# Single swaps in a minibinder against an SRPBCC domain-containing protein

Our target was an SRPBCC domain-containing protein from Actinomycetota: MDRALPPLLERPARLARPLRHRPRGREGVEMSAAGEFAVTVRREIAAPAETLFDAWLDAGSLGTWMRPRVISETRAETDPREGGEFRIVMVRDRSDILHQGTYREIDRPSRLVFTWSSPETDHRDSVVTVTFEPLGSGSTMVEIHQVGLPDEESRAGHTEGWSDALAELERHHA

The starting minibinder was: MFEGLSPAEALREFLRQLRRNTPRNLVSEMAFVQRRALRRGRPEPSPEERQLAVNHVIAVAGFAIRMFQEEMARRAAQ

Folding the sequences together gives this model.
């Protein structure tokens, strides 16, 4: 029921969930569809896939671009290996918000998978997949897909946050 | 971060920032958790939700301490 789609796009359901979604690791079995809210954002960025991929793993780089519009400062610690942990603190007005997780897959330069938890995920792990597809001419399509969010408010906030962050990534590399 | 300060001055300034920021982070986080409970049809957050908020604020402080320690180590290696 609660598979609200953005109303504006003609086929927003490239990501689809009109009705059906997920997960499993947890092999779909008795695991509930709780946390079925998902985000996908995409942006074409005029930079090589390797450059953009590496920006996601470097703590200094994250501090420059992982800054959605309302964030005045970002600081990060990363252990960029599979099984390694990361922590990112974002400063919003007078509030420091910790985001943390574990890298699950680092397949340079194409694909990065990590867990992501914060107050906005009820401190539960969501799973984020970032793909970097070269488009020719030196541009890359960056897609962020996140699953396991607890409600629509979390989905909407993460949509906005990831969209803003990709715009910053472009501004810092275009 | 603490450019131009002696180690003792840097520590004093760091402790001042931590003392200012941690209560503000707790107030902000508890307000967020309260608003979320209301949106979910409960008048108050559960004890578990409140504890997670406190743990989060503690983790933010821990992050700040590690960043300060790394900066002081970097200066000492110069």
């Amino acid at each position: 029921m609660d598979r609200a789609l953005p109303p504006l796009l003609e086929r927003p359901a490239r990501l689809a969930r009109p009705l059906r979604h997920r997960p499993r690791g947890r092999e779909g079995v008795e695991m509930s569809a709780a946390g079925e809210f998902a985000v996908t954002v995409r942006r074409e960025i005029a930079a090589p896939a390797e450059t953009l991929f590496d920006a996601w793993l470097d703590a200094g780089s994250l501090g420059t671009w992982m800054r959605p519009r309302v964030i005045s400062e970002t600081r990060a610690e990363t252990d960029p290996r599979e099984g390694g942990e990361f922590r990112i603190v974002m400063v919003r007005d007078r509030s420091d918000i910790l985001h943390q997780g574990t890298y699950r897959e680092i397949d340079r330069p194409s694909r990065l998978v990590f867990t992501w938890s914060s107050p906005e995920t009820d401190h539960r792990d969501s799973v984020v997949t970032v793909t970097f597809e070269p488009l020719g001419s030196g541009s890359t399509m960056v897609e962020i897909h996140q699953v396991g969010l607890p409600d629509e408010e979390s989905r909407a906030g993460h949509t906005e946050g990831w969209s803003d962050a990709l715009a910053e990534l472009e501004r810092h590399h275009a | 971060m603490f450019e131009g300060l002696s180690p003792a001055e840097a520590l004093r300034e760091f402790l001042r920032q931590l003392r200012r920021n941690t209560p503000r982070n707790l107030v902000s986080e508890m307000a967020f958790v309260q608003r979320r409970a209301l949106r979910r049809g409960r008048p108050e957050p559960s004890p578990e939700e409140r504890q997670l908020a406190v743990n989060h604020v503690i983790a933010v402080a821990g992050f700040a301490i590690r960043m300060f320690q790394e900066e002081m180590a970097r200066r000492a290696a110069q």

All the structures here were computer models, and the binding outcomes were predicted from them, not measured.

1. The binder's R24→Y mutant looked, in prediction, far worse than the parent sequence, our best design so far. R24, on helix 1, had rested against target R94 despite their shared charge. With tyrosine, no reliable placement emerged, so contacts could not explain the loss. Perhaps the site needed a flexible or positive side chain.

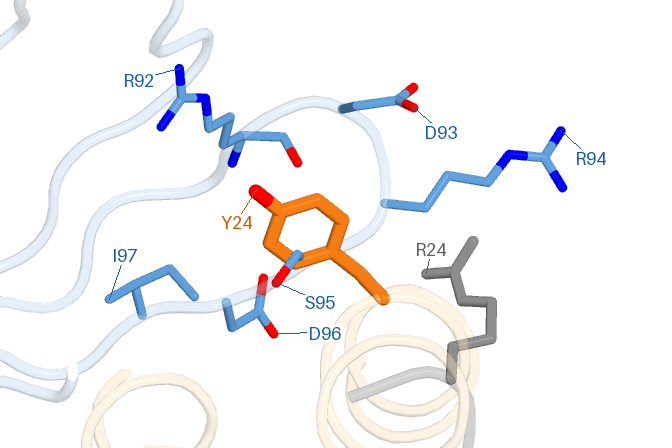
R24→Y laid onto the parent's pose near target R94 and D96, with the old side chain gray, the new one orange and target residues blue. Here and below, any dashes link polar atoms that lie close in one sampled model; the text counts only contacts that most of the models share.

2. For R20→E, the model indicated improved binding. R20, also on helix 1, had lacked a steady partner, whereas glutamate formed a salt bridge with target R94. Placing a negative charge near that arginine plausibly explained the gain, and E20 joined the parent sequence.

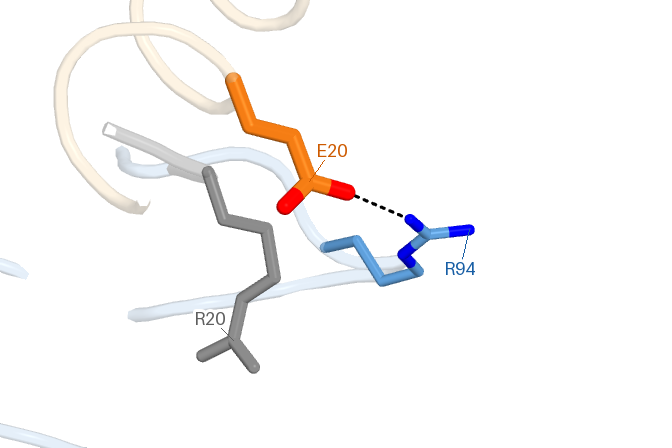
R20→E beside target R94.

3. Carrying R40→E, the binder formed a weaker predicted interaction than the parent sequence. R40, further along helix 1, had made salt bridges with target D122 and D151; glutamate only grazed target R124. The binder shifted, and its R36 and R39 lost salt bridges too, suggesting that this acidic patch repelled the new charge.

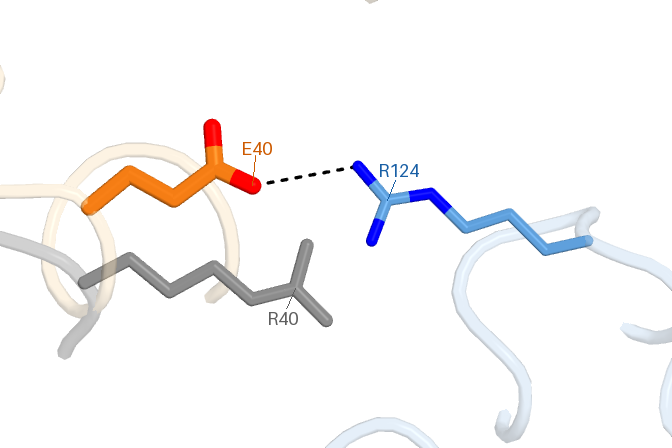
R40→E near target R124, with the old binder laid onto the new pose.

4. Predicted affinity after F63→R fell sharply. On helix 2, F63 had lain across the target's strand residues R75, A76, E77, R87 and V89. Arginine found a salt bridge with target E85 and hydrogen bonds to Q100 and the G101 backbone, but the binder moved and its N25 lost its hydrogen bonds to target D96. The new polar contacts apparently could not replace the ring.

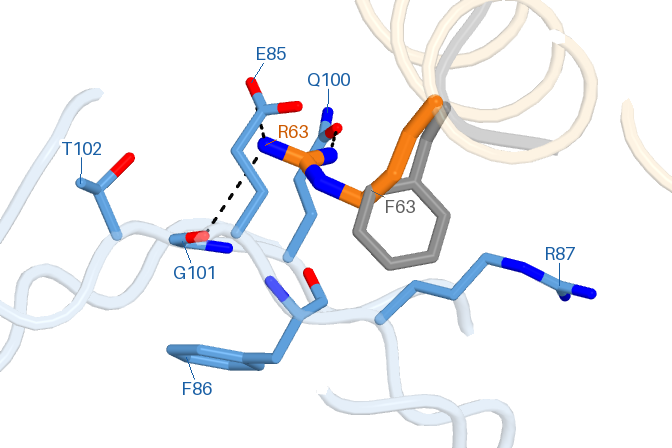
R63 from F63→R near target E85, R87 and Q100, with the old binder laid onto the new pose.

5. R39→K was predicted to make the binder tighter than the parent sequence. On helix 1, lysine kept arginine's packing and salt bridge with target E153 while dropping a contact with target P12. Those contacts did not explain the gain. K39 was carried forward alongside E20.

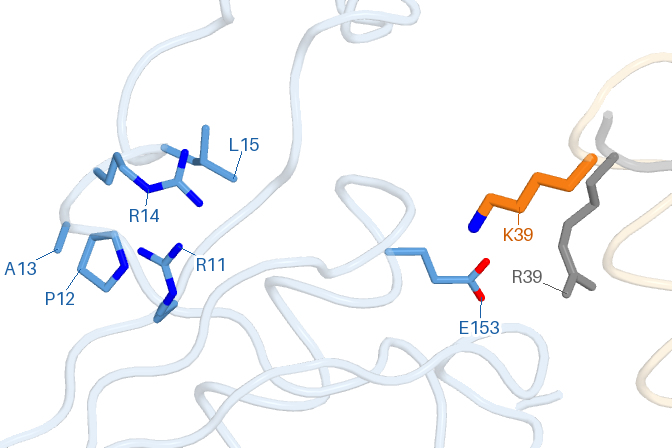
R39→K with target P12 and E153.

6. The R36→Y mutant looked neither better nor worse than the parent sequence in the model. This helix 1 position traded salt bridges with target D122 and D151 for packing against D122 and P150 and a hydrogen bond to the E120 backbone. The pose moved, and gains seemingly offset losses. R36 stayed.

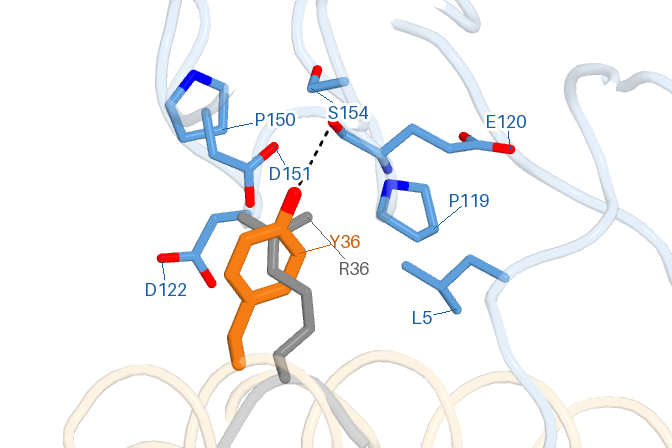
R36→Y near target E120, D122 and P150, with the old binder laid onto the new pose.

7. For F63→I, the model indicated severely impaired binding. Isoleucine still touched target R87 and V89 and added L98, but no longer reached R75, A76 or E77, and the binder shifted. Being hydrophobic was apparently not enough; this strand surface seemed to need a broad, flat ring.

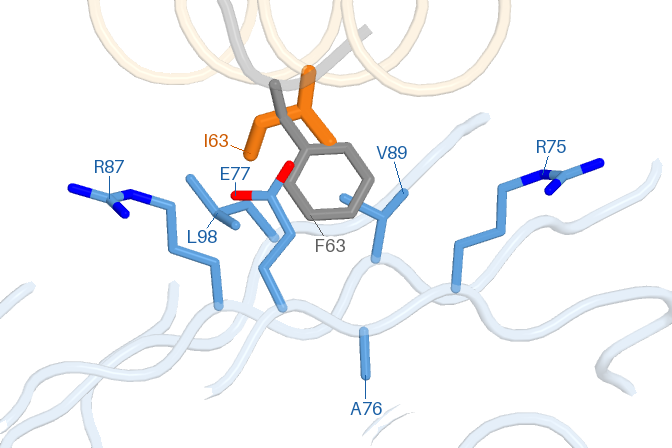
F63→I with target R75, E77, R87, V89 and L98.

8. With N25→R on helix 1, the computed interaction was much weaker than that of the parent sequence. Asparagine had hydrogen-bonded to both the backbone and side chain of target D96. Arginine offered a salt bridge instead, but the pose changed and binder S28 lost its hydrogen bond to target S95. The short amide's fit probably mattered more than opposite charge.

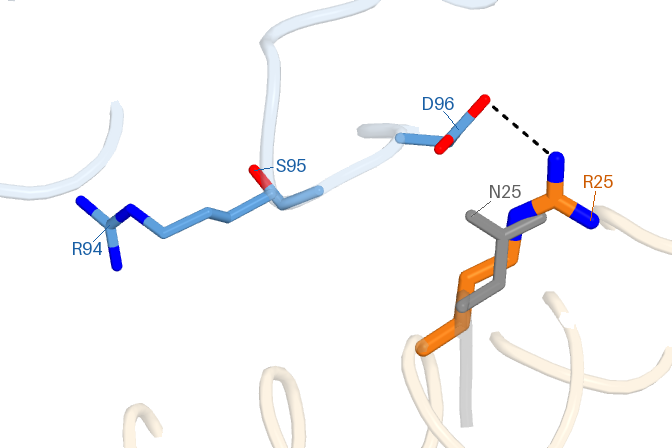
N25→R beside target R94, S95 and D96.

9. Expected affinity after H56→F dropped steeply. On helix 2, H56 had nestled among target I97, L98, P119 and H123 and hydrogen-bonded to the L98 backbone. Phenylalanine's ring could not supply that bond, a possible cause, although the mutant gave no trustworthy complex to inspect.

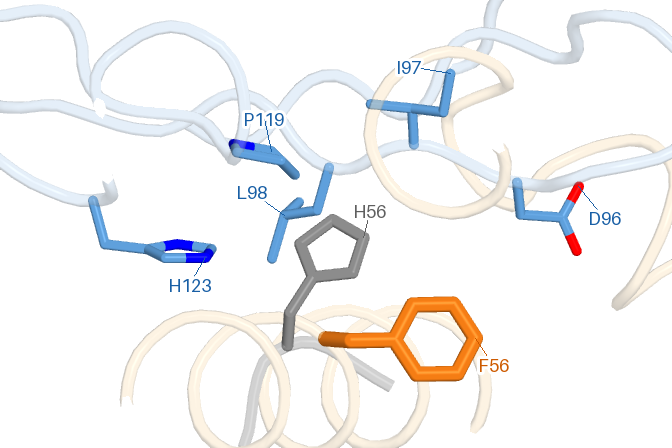
H56→F laid onto the parent's pose among target I97, L98, P119 and H123.

10. E29→Q tightened predicted binding relative to the parent sequence. Both side chains leaned on target P119 from helix 1, so the contacts gave no explanation. Removing a negative charge near a largely acidic surface may have helped. Q29 joined E20 and K39 in the parent sequence.

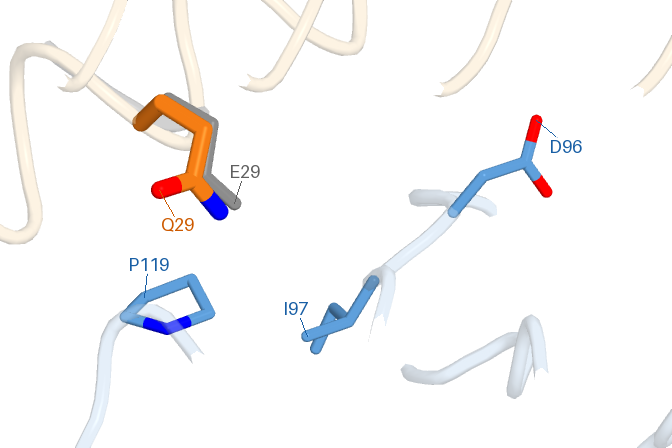
E29→Q with target D96, I97 and P119.

11. The L52→K mutant looked level with the parent sequence in predicted binding. Like leucine, lysine lay against target H123, perhaps because its hydrocarbon stem offered a similar surface at this helix 2 position. L52 was retained.

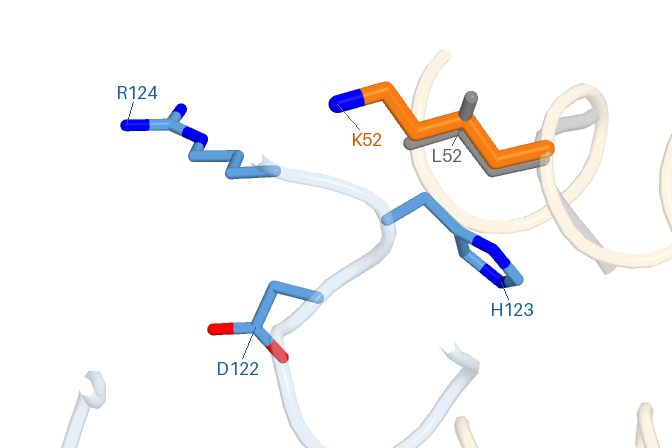
L52→K near target D122, H123 and R124.

12. For L52→G, the model indicated essentially unaltered binding. Packing against target H123 gave way to a hydrogen bond from glycine's backbone, and binder R36 gained one to the backbone of target E120. The leucine side chain appeared dispensable, but the swap was not kept.

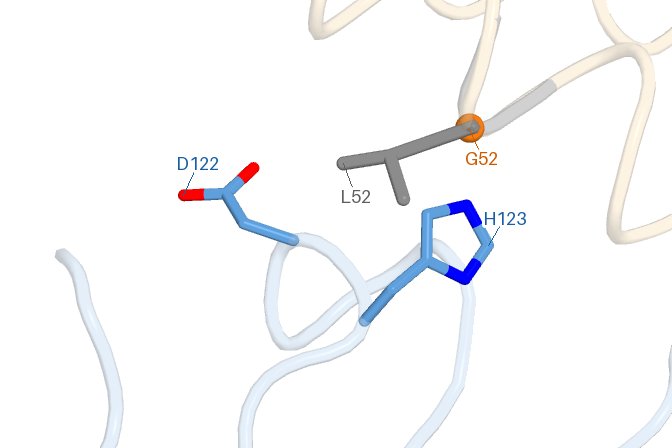
L52→G beside target D122 and H123.

13. Carrying R24→K, the binder roughly matched the parent sequence in computed binding strength. Lysine stayed near target R94 but lost arginine's packing and its hydrogen bond to that residue's backbone. Those contacts therefore seemed minor, and tyrosine's earlier failure more likely reflected shape or lost charge. R24 remained.

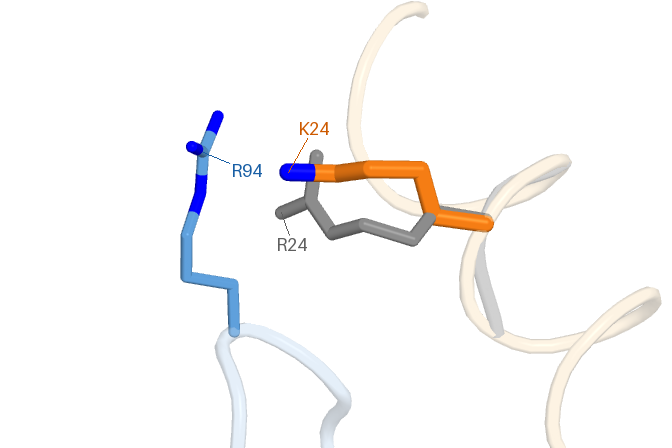
R24→K near target R94, with the old binder laid onto the new pose.

14. Modelled affinity after H56→Y was greatly reduced. Tyrosine still hydrogen-bonded to the backbone of target L98, but lost contact with I97. The binder shifted, and its N25 let go of the target D96 backbone. A hydrogen bond alone apparently did not suffice; histidine's compact size probably mattered too.

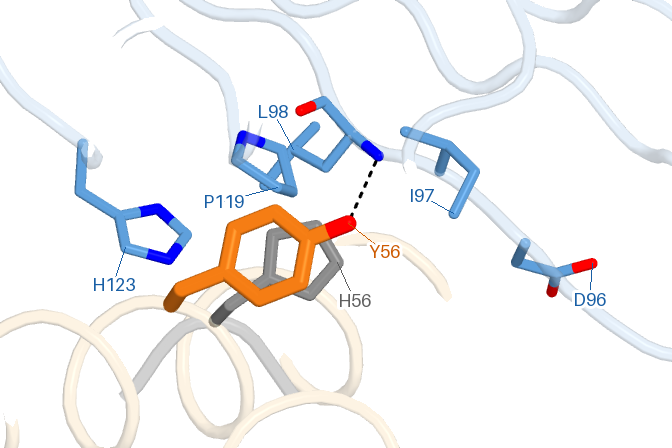
H56→Y among target I97, L98, P119 and H123.

15. M67→Q was predicted to leave the binder neither tighter nor looser. Methionine, late in helix 2, had rested on target E77, while glutamine merely brushed R75, A76 and E77. That packing seemed to contribute little, and the parent sequence stood.

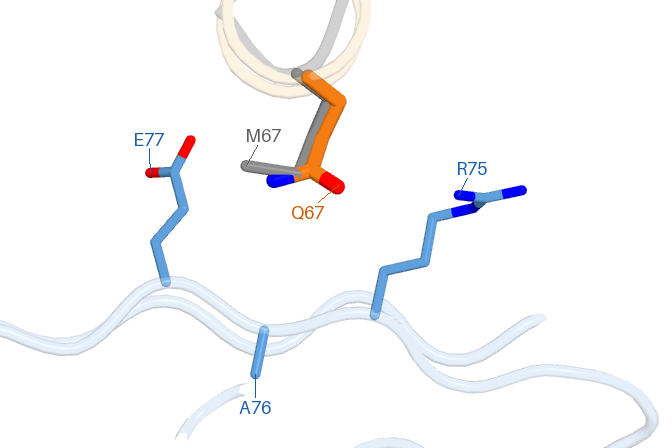
M67→Q with target R75, A76 and E77.

16. The A59→I mutant looked about as good as the parent sequence in the model. On helix 2, alanine had scarcely reached target L98, and isoleucine settled against it. However, packing was lost between binder Q29 and target P119, and between binder R66 and target E77, possibly cancelling any benefit. A59 stayed.

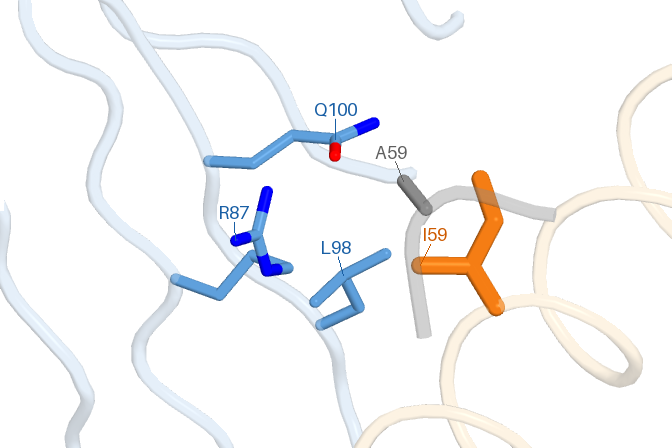
A59→I near target R87, L98 and Q100.

17. For H56→F, now in the parent sequence containing Q29, the model again indicated severely impaired binding. Histidine had held the same packing and hydrogen bond at target L98, and phenylalanine once more yielded no dependable pose. This supported the case for a small polar ring.

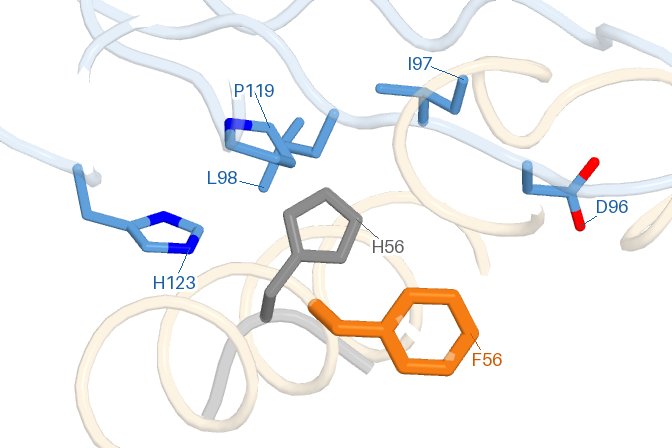
H56→F laid onto the parent's pose near target L98, P119 and H123.

18. With R36→E, the predicted interaction was weaker than that of the parent sequence. Arginine's salt bridges with target D122, D151 and E153 became close approaches between like charges, and binder R40 lost its bridge to D151. Since neutral tyrosine had been tolerated here, repulsion seemed a likelier cause than lost attraction alone.

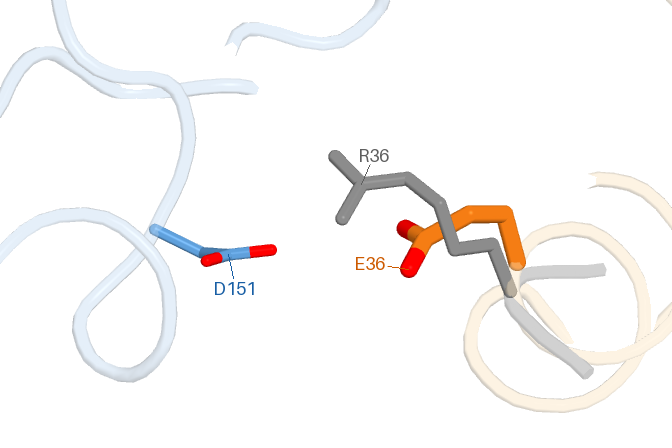
R36→E near target D151, with the old binder laid onto the new pose.

The best design carried R20→E + E29→Q + R39→K and was predicted to bind far better than the start, with a confidently modelled interface: MFEGLSPAEALREFLRQLRENTPRNLVSQMAFVQRRALKRGRPEPSPEERQLAVNHVIAVAGFAIRMFQEEMARRAAQ

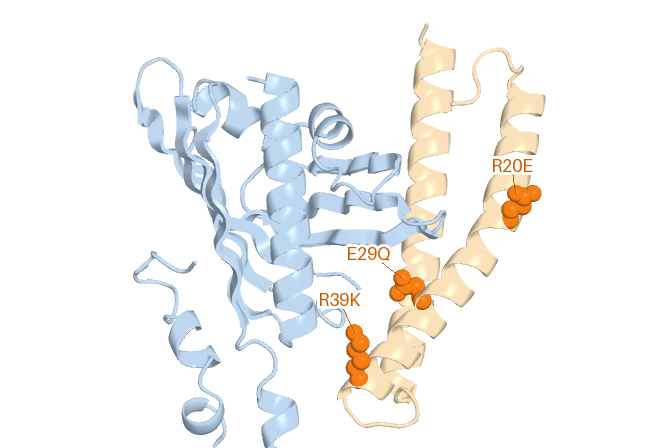
The final complex, with the target pale blue, the binder pale orange and the side chains of R20→E + E29→Q + R39→K as orange spheres.

So what did this target want? Above all, the predictions favored three closely fitted binder residues: a short amide at N25 for target D96, a compact polar ring at H56 for the target L98 backbone and its surroundings, and a flat aromatic at F63 across the target's strands. Every swap tried at these positions was heavily penalized, even when it added a salt bridge.

Along helix 1, the predictions favored matching the local charge: glutamate at 20 opposite target R94, neutral glutamine at 29, and lysine at 39 with arginine at 40 facing the target's acidic D122, D151 and E153. Binder position 36 accepted arginine or tyrosine, 24 accepted arginine or lysine, and 52, 59 and 67 tolerated the swaps tried without benefit. The choices to avoid, by these predictions, were glutamate at 36 or 40, tyrosine at 24, a long arginine at 25, larger rings at 56 and loss of the ring at 63.